# An antibody Fv against a Bacteroidota carrier domain

The target was a carrier domain-containing protein from a Bacteroidota bacterium. All structures and outcomes here were computed, and no affinity was measured.

Target sequence: MKAVDPVEFINHIRELLELEDSVEINLDSKHSDIEEWDSLVVLSFMAMVKEEYGVEIGGEDVRKATTLRHFYELISHKPLVNIEKK

Starting Fv: VH: EVQLVESGGDLVKPGGSLKLSCAASGFDFDGYQMSWVRQTPDKRLEWVATIIAIESYTYYPDTVKGRFTISRDNAKNTLYLQMSSLKSEDTAMYYCTRFGIPYSPTEKGVDYWGQGTSVTVSS VL: NIMMTQSPSSLAVSAGEKVTMNCKSSQSLLFSSSKKNALAWYQQKPGQSPKLLIYWASTRASGVPDRFTGSGSGTDFTLTISSVQTEDLAVYYCHQSFDPFPTTFGGGTKLEIK

Here is the predicted structure of the unmutated complex.
């Protein structure tokens, strides 16, 4: 329906990862560079996205994404009929 | 320097087809969503297509849905717009764009627009 | 769809004068958490493509002179040029990205210098 607030999105990720205040992340951050980002976090992330934004993202979307911006862009689009397209 | 260079604009008849290209350089093309925006002769701006970075997920307004297809070739750093069933109201300057997202230290409110390529649909 | 309405459609002023132009959206553009408005202003000089001037309603893009000031929140937004220069001859567009599909532009305000 409307674009995702990018500040809110980053804050949800900070909460999910339980990051210390001194750790900085932003949309340019690569999830591979975030120590706390592991396979259990991926499942929690997908659940958070569905709960907070009403968007279902799949494991393929997570696997292909490099940066938090990729997730932001995917989530901020209106509910997708085809979340994955080849 | 980021550069976006459109090409492929032409004069076509109603019902015709045309494919536009946008050559991108100066940034990691495959990491960004890309869009087409057109400017009609009355100077109005209208968004016409977006393709997001991680897949071929594509989005269109109702005015072009089913007639236009945005695509990308990340190996060639090139964005495309395939237009079909063209109508006179599709006459416009077509811009390749990368809209910024301000919550980023590298994007601090910076958009990139190409110079545009002109499409005229006339009998 | 969020409709964007700009006024006036055109105006002419002498160099050095103050200019104010308005943009109104049919829905609020305010993100409640960040308190940011998803509203941008673009400048399009003759023969050129649009160039980002202001984002988040009031933040100047890199390299934009401080005579350009964006203000407003919610549905009502204003672009002010405190002392117009001859190079400011352009059409100015507001743009909402609160609803990205479709993201929409105002009809533009043409600024002429006498």
């Amino acid at each position: 329906m409307k674009a995702v607030d990018p500040v809110e999105f980053i804050n949800h990720i900070r909460e999910l990862l339980e990051l210390e205040d001194s750790v900085e992340i932003n949309l340019d951050s690569k999830h591979s560079d975030i120590e706390e980002w592991d396979s259990l976090v991926v499942l929690s992330f997908m659940a958070m996205v569905k709960e907070e934004y009403g968007v279902e993202i799949g494991g393929e979307d997570v696997r292909k994404a490099t940066t938090l911006r990729h997730f932001y862009e995917l989530i901020s689009h209106k509910p997708l009929v085809n979340i994955e397209k080849k | 320097e980021v550069q976006l260079v459109e090409s492929g604009g032409d004069l076509v008849k109603p019902g015709g087809s045309l494919k536009l290209s946008c050559a991108a350089s100066g940034f990691d093309f495959d990491g960004y969503q890309m869009s087409w925006v057109r400017q009609t002769p009355d100077k109005r701006l209208e968004w016409v297509a977006t393709i997001i970075a991680i897949e071929s997920y594509t989005y269109y307004p109702d005015t072009v849905k089913g007639r236009f297809t945005i695509s990308r070739d990340n190996a060639k750093n090139t964005l495309y717009l395939q237009m079909s069933s063209l109508k006179s109201e599709d006459t416009a300057m077509y811009y390749c764009t990368r809209f910024g997202i301000p919550y980023s230290p590298t994007e601090k409110g910076v958009d990139y627009w190409g110079q545009g390529t002109s499409v005229t649909v006339s009998s | 769809n969020i409709m964007m309405t700009q006024s006036p459609s055109s105006l002419a002023v002498s160099a050095g004068e103050k200019v104010t132009m308005n943009c109104k959206s049919s829905q609020s553009l305010l993100f409640s958490s960040s308190k940011k408005n998803a509203l941008a202003w673009y400048q399009q000089k003759p023969g050129q493509s649009p160039k980002l001037l202001i984002y988040w309603a009031s933040t100047r893009a890199s390299g934009v002179p401080d005579r350009f000031t964006g203000s407003g929140s919610g549905t009502d937004f204003t672009l002010t040029i405190s002392s117009v220069q001859t190079e400011d001859l352009a059409v100015y567009y507001c743009h909402q990205s609160f609803d990205p599909f479709p993201t929409t532009f105002g009809g533009g305000t043409k600024l002429e210098i006498k």

Numbering is sequential along each chain; H: and L: mark heavy- and light-chain residues, and target residues have no prefix.

In the starting model, CDR-H1 and CDR-H2 lay along the target helix bearing Arg69, His70, Glu73, Leu74 and His77. CDR-H3 reached the Leu27–Asp28 loop, CDR-L1 covered Ala3 to Glu8, and CDR-L3 met His77. This design was the first running best, the base and comparator for each round until displaced.

## Round 1: H:Tyr32 to Lys, H:Tyr57 to Phe

H:Tyr32 rested against Arg69, and H:Tyr57 against Leu74. The variant's predicted grip was looser than before. No reliable pose emerged, though lysine beside Arg69 may have been repelled.

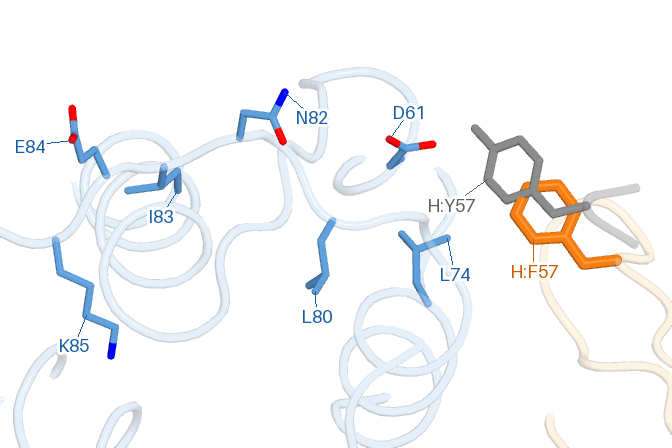
H:Tyr57 to Phe near Asp61 and Leu74, with the old side chain gray, the new one orange and target residues blue. These views use one predicted model apiece and draw its polar contacts as dashes; the text goes by what most predictions agree on, which may be fewer bonds.

## Round 2: H:Ile52 to Leu, H:Ser56 to Arg

H:Ile52 touched Leu74 and His77; H:Ser56 had no lasting contact. In the computational screen, the pair was predicted to weaken binding greatly. The pose was uncertain, leaving altered shape and added charge both possible causes.

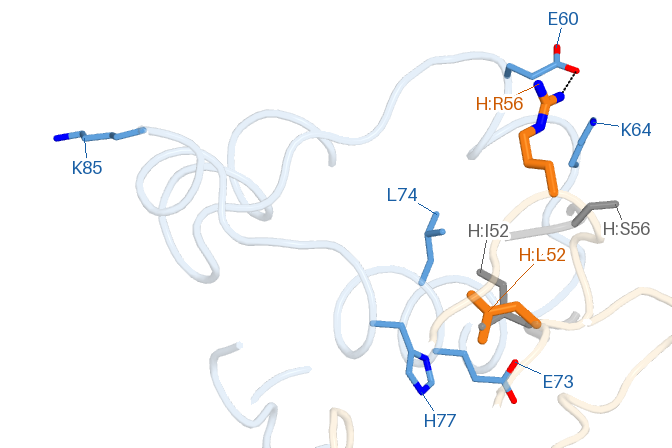
H:Ile52 to Leu and H:Ser56 to Arg near Lys64, Leu74 and His77.

## Round 3: H:Ser104 to Thr, L:Ser34 to Val

H:Ser104 hydrogen-bonded to Asp28, while L:Ser34 bonded to Asp5 and touched Val7. With these replacements, expected affinity was much lower. No dependable pose resulted, but valine lacks the hydroxyl that served Asp5, a plausible cost.

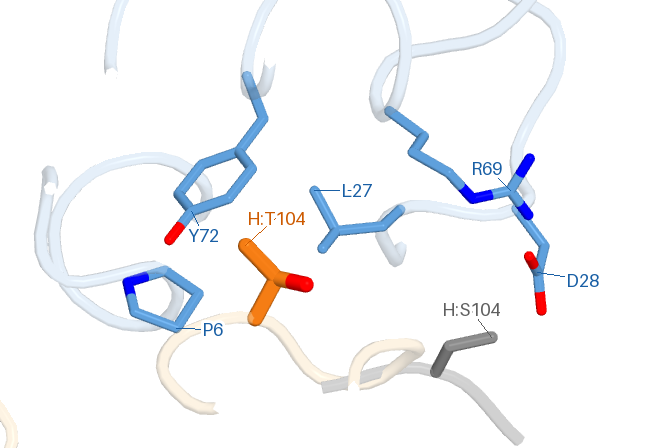
H:Ser104 to Thr, laid onto the earlier pose, near Asp28 and Arg69.

## Round 4: L:Ser33 to Asp, L:Asp99 to Trp

L:Ser33 hydrogen-bonded to Glu8, and L:Asp99 grazed Met1 and Ala3. The modelled grip loosened. The variant could not be placed reliably; a carboxylate near Asp5 and Glu8 may have been unwelcome.

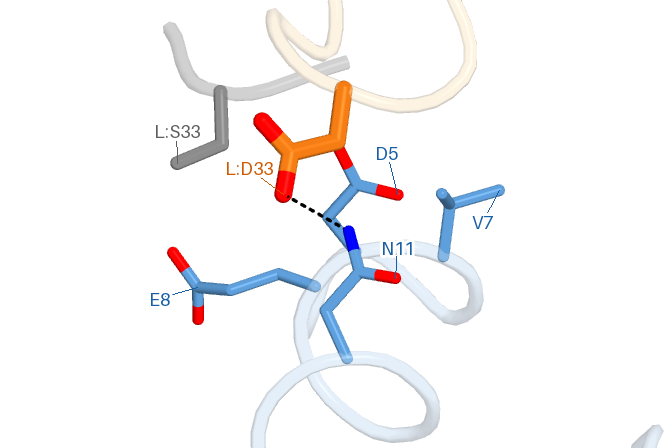
L:Ser33 to Asp near Asp5, Val7 and Glu8.

## Round 5: H:Ile54 to Leu, L:Phe101 to Thr

H:Ile54 lay against Ala65, His70 and Leu74, and L:Phe101 against His77. The screen predicted stronger binding, and this variant became the running best.

H:Leu54 kept Ala65 and Leu74 but traded His70 for Lys64, while L:Thr101 still touched His77. H:Ile52 also gained Glu73, and L:Ser33 a backbone hydrogen bond to Asp5. Leucine's branching may have fitted better, though neither replacement was tested alone.

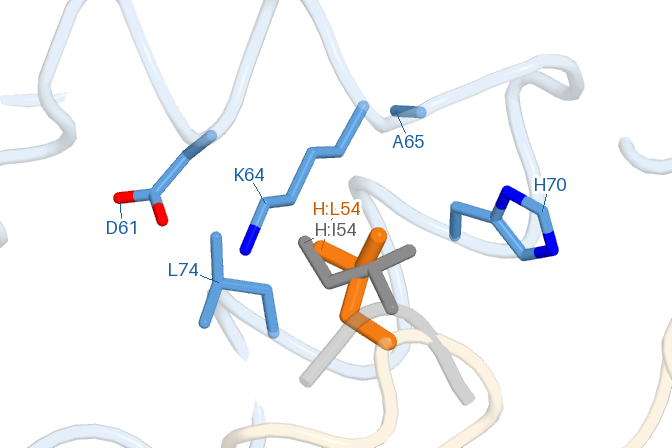
H:Ile54 to Leu among Lys64, Ala65, His70 and Leu74.

## Round 6: H:Tyr57 to Lys, H:Glu107 to Tyr

H:Tyr57 now hydrogen-bonded to Asp61 and touched Leu74 and Lys78; H:Glu107 formed a salt bridge with Arg69. Once both were replaced, predicted affinity fell sharply. No trustworthy pose remained, perhaps because the ring and the complementary charge vanished together.

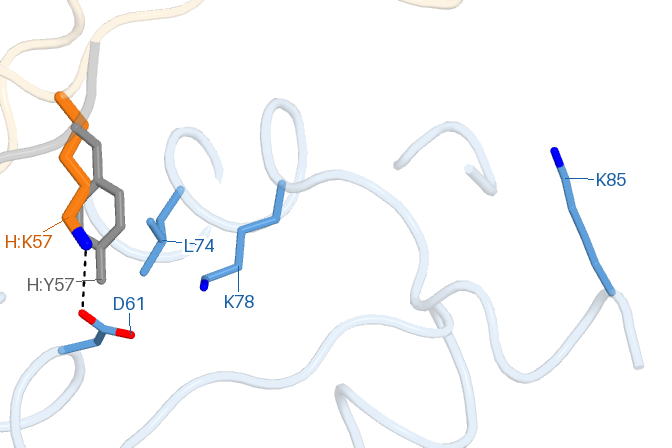
H:Tyr57 to Lys near Asp61, Leu74 and Lys78.

## Round 7: H:Tyr57 to Phe, L:Ser33 to Arg

H:Tyr57 bridged Asp61 and Leu74, while L:Ser33 touched Val7 and Glu8 and bonded to Asp5 through its backbone. The computed grip was far looser.

The pose shifted, and H:Phe57 retained only Leu74. L:Arg33 formed a salt bridge with Glu15 but lost Asp5 and Val7. The new ion pair apparently could not repay the lost hydrogen bonds.

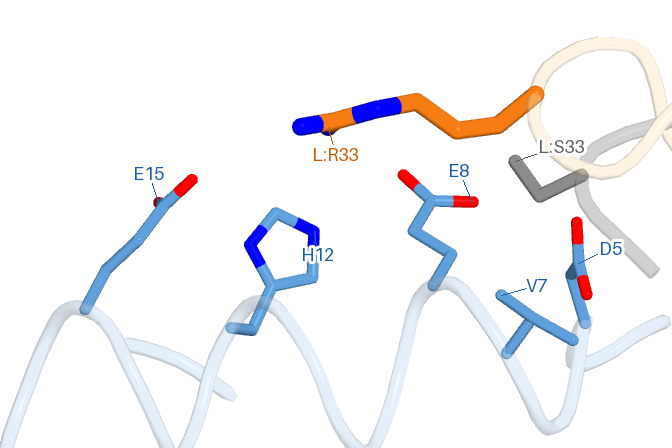
L:Ser33 to Arg near Asp5, Glu8 and Glu15.

## Round 8: H:Gly31 to Asp, H:Tyr32 to Met

H:Gly31 only brushed Arg69, His70 and Glu73, and H:Tyr32 leaned on Arg69. These replacements were predicted to strengthen binding and joined the running best.

H:Asp31 formed a salt bridge with Arg69, a hydrogen bond to His70 and backbone hydrogen bonds to both. H:Met32 scarcely reached Arg69, and H:Lys108 now sat near that like charge. The aspartate's network was the likeliest benefit, although methionine's share was not separated.

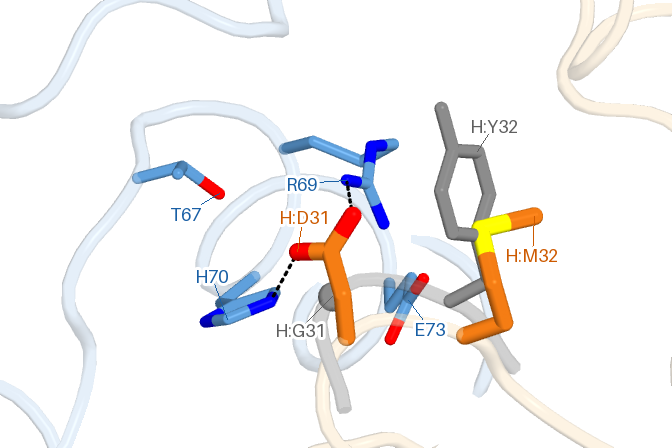
H:Gly31 to Asp and H:Tyr32 to Met near Arg69, His70 and Glu73.

## Round 9: H:Ser56 to Asp, H:Tyr57 to Lys

H:Ser56 made no persistent contact, whereas H:Tyr57 engaged Asp61 and Leu74. With the pair in place, expected affinity was lower.

H:Asp56 found no partner. H:Lys57 kept Leu74 and formed a salt bridge with Asp61, but H:Ala53 lost its backbone bond to Glu73. A flexible chain may have supported this loop less well than a ring.

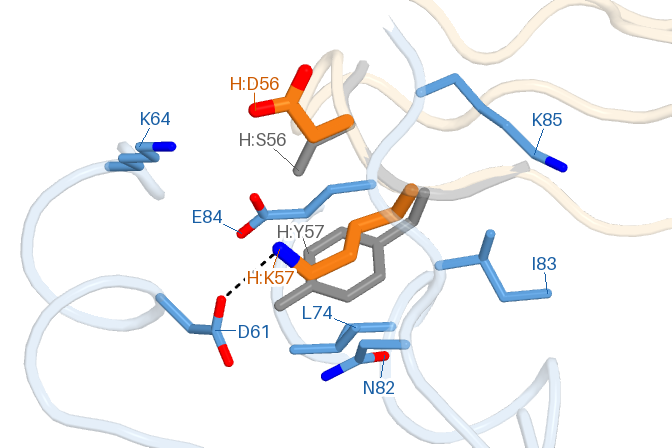
H:Ser56 to Asp and H:Tyr57 to Lys near Asp61, Lys64 and Leu74.

## Round 10: H:Tyr57 to Lys, L:Pro102 to Ile

H:Tyr57 held Asp61 and Leu74; L:Pro102 had no regular target partner. The predicted grip was much looser.

Neither new residue made steady contact. The pose moved, and H:Asp31 lost its salt bridge and backbone bonds. Removing proline may have reshaped CDR-L3, compounding the loss of tyrosine.

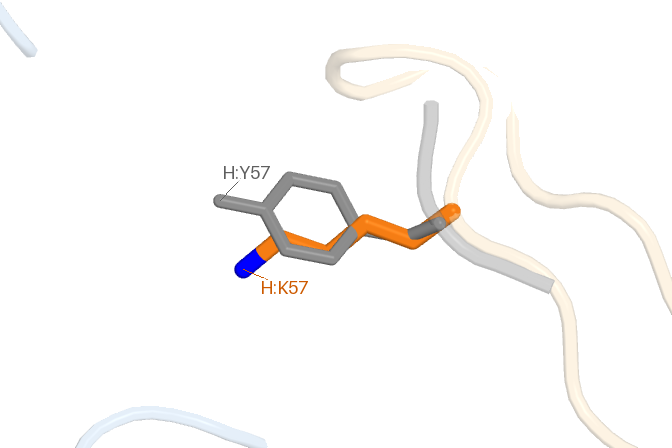
H:Tyr57 to Lys, with the old binder laid onto the new pose and no target residue close enough to draw.

## Round 11: H:Tyr57 to Lys, H:Val110 to Glu

H:Tyr57 again started against Asp61 and Leu74, with H:Val110 clear of the target. The screen predicted weaker binding.

H:Lys57 kept only Leu74, H:Glu110 contacted nothing steadily, and H:Glu55 approached the like-charged Asp61. Lysine seemed an unreliable partner for Asp61, though it never appeared alone.

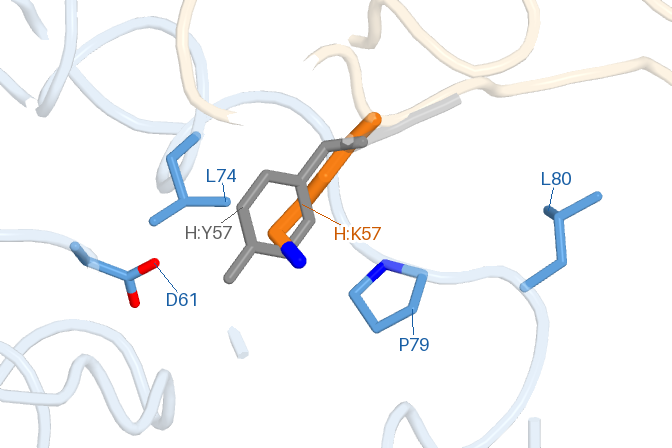
H:Tyr57 to Lys near Asp61 and Leu74.

## Round 12: L:Ser33 to Ala, L:Asp99 to Tyr

L:Ser33 contacted Asp5, Val7 and Glu8, while L:Asp99 had no stable contact. After both replacements, computed affinity was about unchanged, and the running best stood.

L:Ala33 preserved serine's contacts, including the backbone bond, suggesting that the hydroxyl was dispensable. L:Tyr99 lay along Met1 to Ala3 and bonded to the Met1 backbone, without evident net benefit.

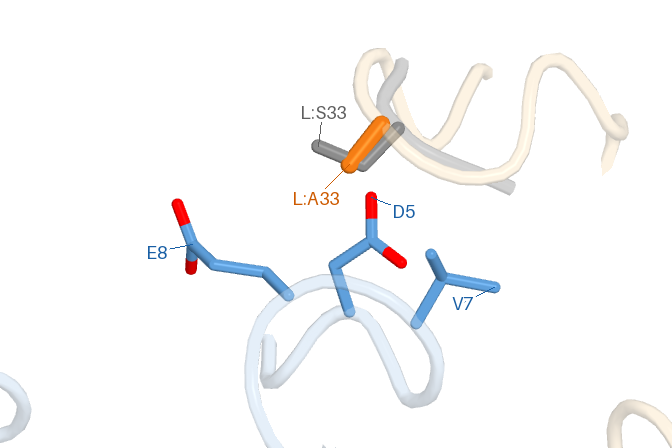
L:Ser33 to Ala beside Asp5, Val7 and Glu8.

## Round 13: H:Asp31 to Ser, H:Lys108 to Gln

H:Asp31 bonded to Arg69 and His70, and H:Lys108 sat near Arg69's positive charge. The variant's modelled grip was looser.

H:Gln108 replaced the like-charge pairing with a hydrogen bond, but H:Ser31 merely grazed His70. Losing the aspartate's network probably outweighed that relief.

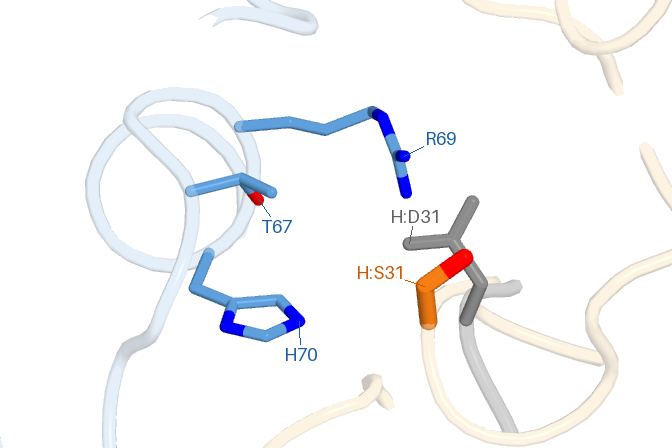
H:Asp31 to Ser near Thr67, Arg69 and His70.

## Round 14: H:Tyr59 to Asn, H:Ile101 to Tyr

H:Tyr59 rested on His77, and H:Ile101 on Leu27 and Arg69. This combination was predicted to weaken binding.

H:Asn59 hydrogen-bonded to His77's side chain and backbone, but H:Tyr101 only skimmed Tyr72 and Glu73, and H:Tyr57 lost Asp61. The added polar contacts apparently failed to offset the lost packing.

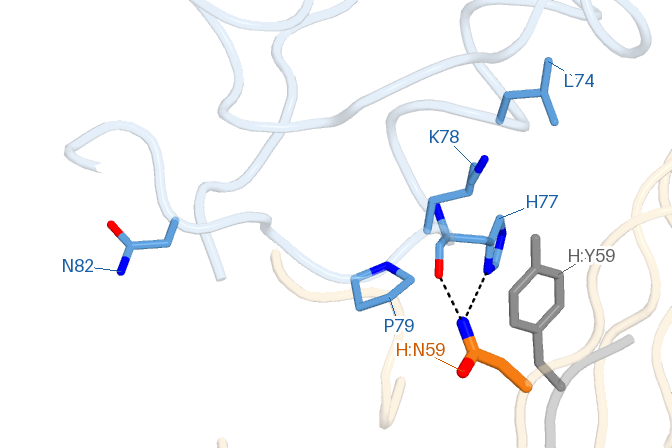
H:Tyr59 to Asn near Leu74, His77 and Lys78.

## Round 15: L:Ser34 to Leu, L:Pro100 to Glu

L:Ser34 bonded to Asp5 through both side chain and backbone; L:Pro100 touched His77. With these replacements, expected affinity was lower.

L:Leu34 touched Pro6 and Val7 but kept only the backbone bond, and L:Glu100 still met His77. As with valine, the missing hydroxyl may have mattered, as may the loss of proline's rigidity.

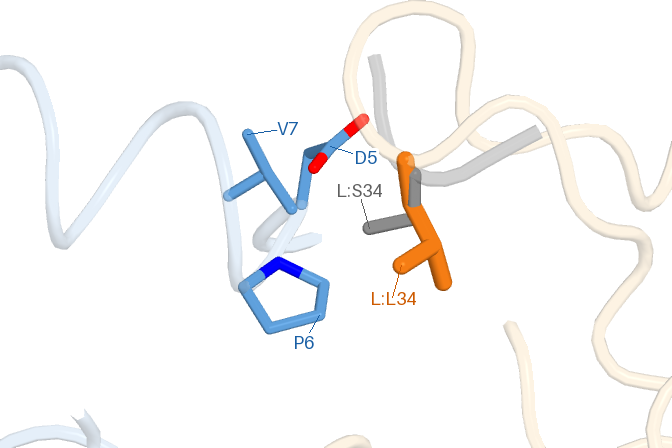
L:Ser34 to Leu beside Asp5, Pro6 and Val7.

## What the target wants from a binder

The best design came from round 8 and carried H:Gly31 to Asp, H:Tyr32 to Met, H:Ile54 to Leu and L:Phe101 to Thr. Its predicted binding was far better than the start's, with moderate confidence in the modelled interface.

Final Fv: VH: EVQLVESGGDLVKPGGSLKLSCAASGFDFDDMQMSWVRQTPDKRLEWVATIIALESYTYYPDTVKGRFTISRDNAKNTLYLQMSSLKSEDTAMYYCTRFGIPYSPTEKGVDYWGQGTSVTVSS VL: NIMMTQSPSSLAVSAGEKVTMNCKSSQSLLFSSSKKNALAWYQQKPGQSPKLLIYWASTRASGVPDRFTGSGSGTDFTLTISSVQTEDLAVYYCHQSFDPTPTTFGGGTKLEIK

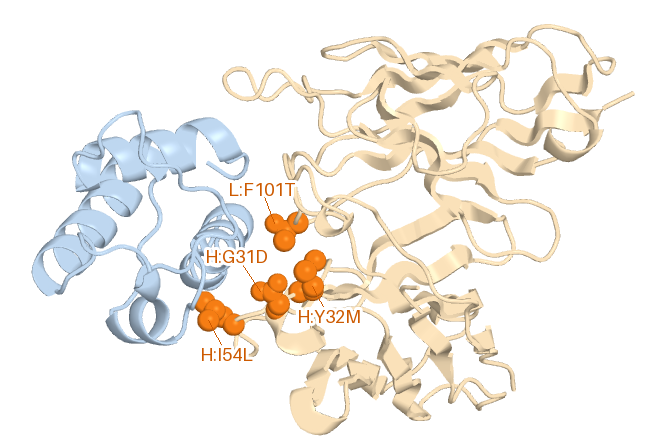
The final complex, with the target pale blue, the binder pale orange and side chains differing from the start as orange spheres.

Because replacements came in pairs, individual preferences remain inferences. The predictions favored aspartate at H:31 facing Arg69 and His70, and aliphatic side chains at H:Ile52 and H:Leu54 around Leu74 and at H:Ile101 against Leu27. They favored H:Tyr57, whose ring and hydroxyl could serve Leu74 and Asp61 together, and H:Tyr59 against His77. Along Asp5 to Glu8, they favored small residues: serine or alanine at L:33 and serine at L:34.

They disfavored variants with lysine or phenylalanine at H:57, a charge at L:33, a hydrophobic residue at L:34, or a CDR-L3 proline removed. New salt bridges and hydrogen bonds tended not to pay when established contacts were given up for them.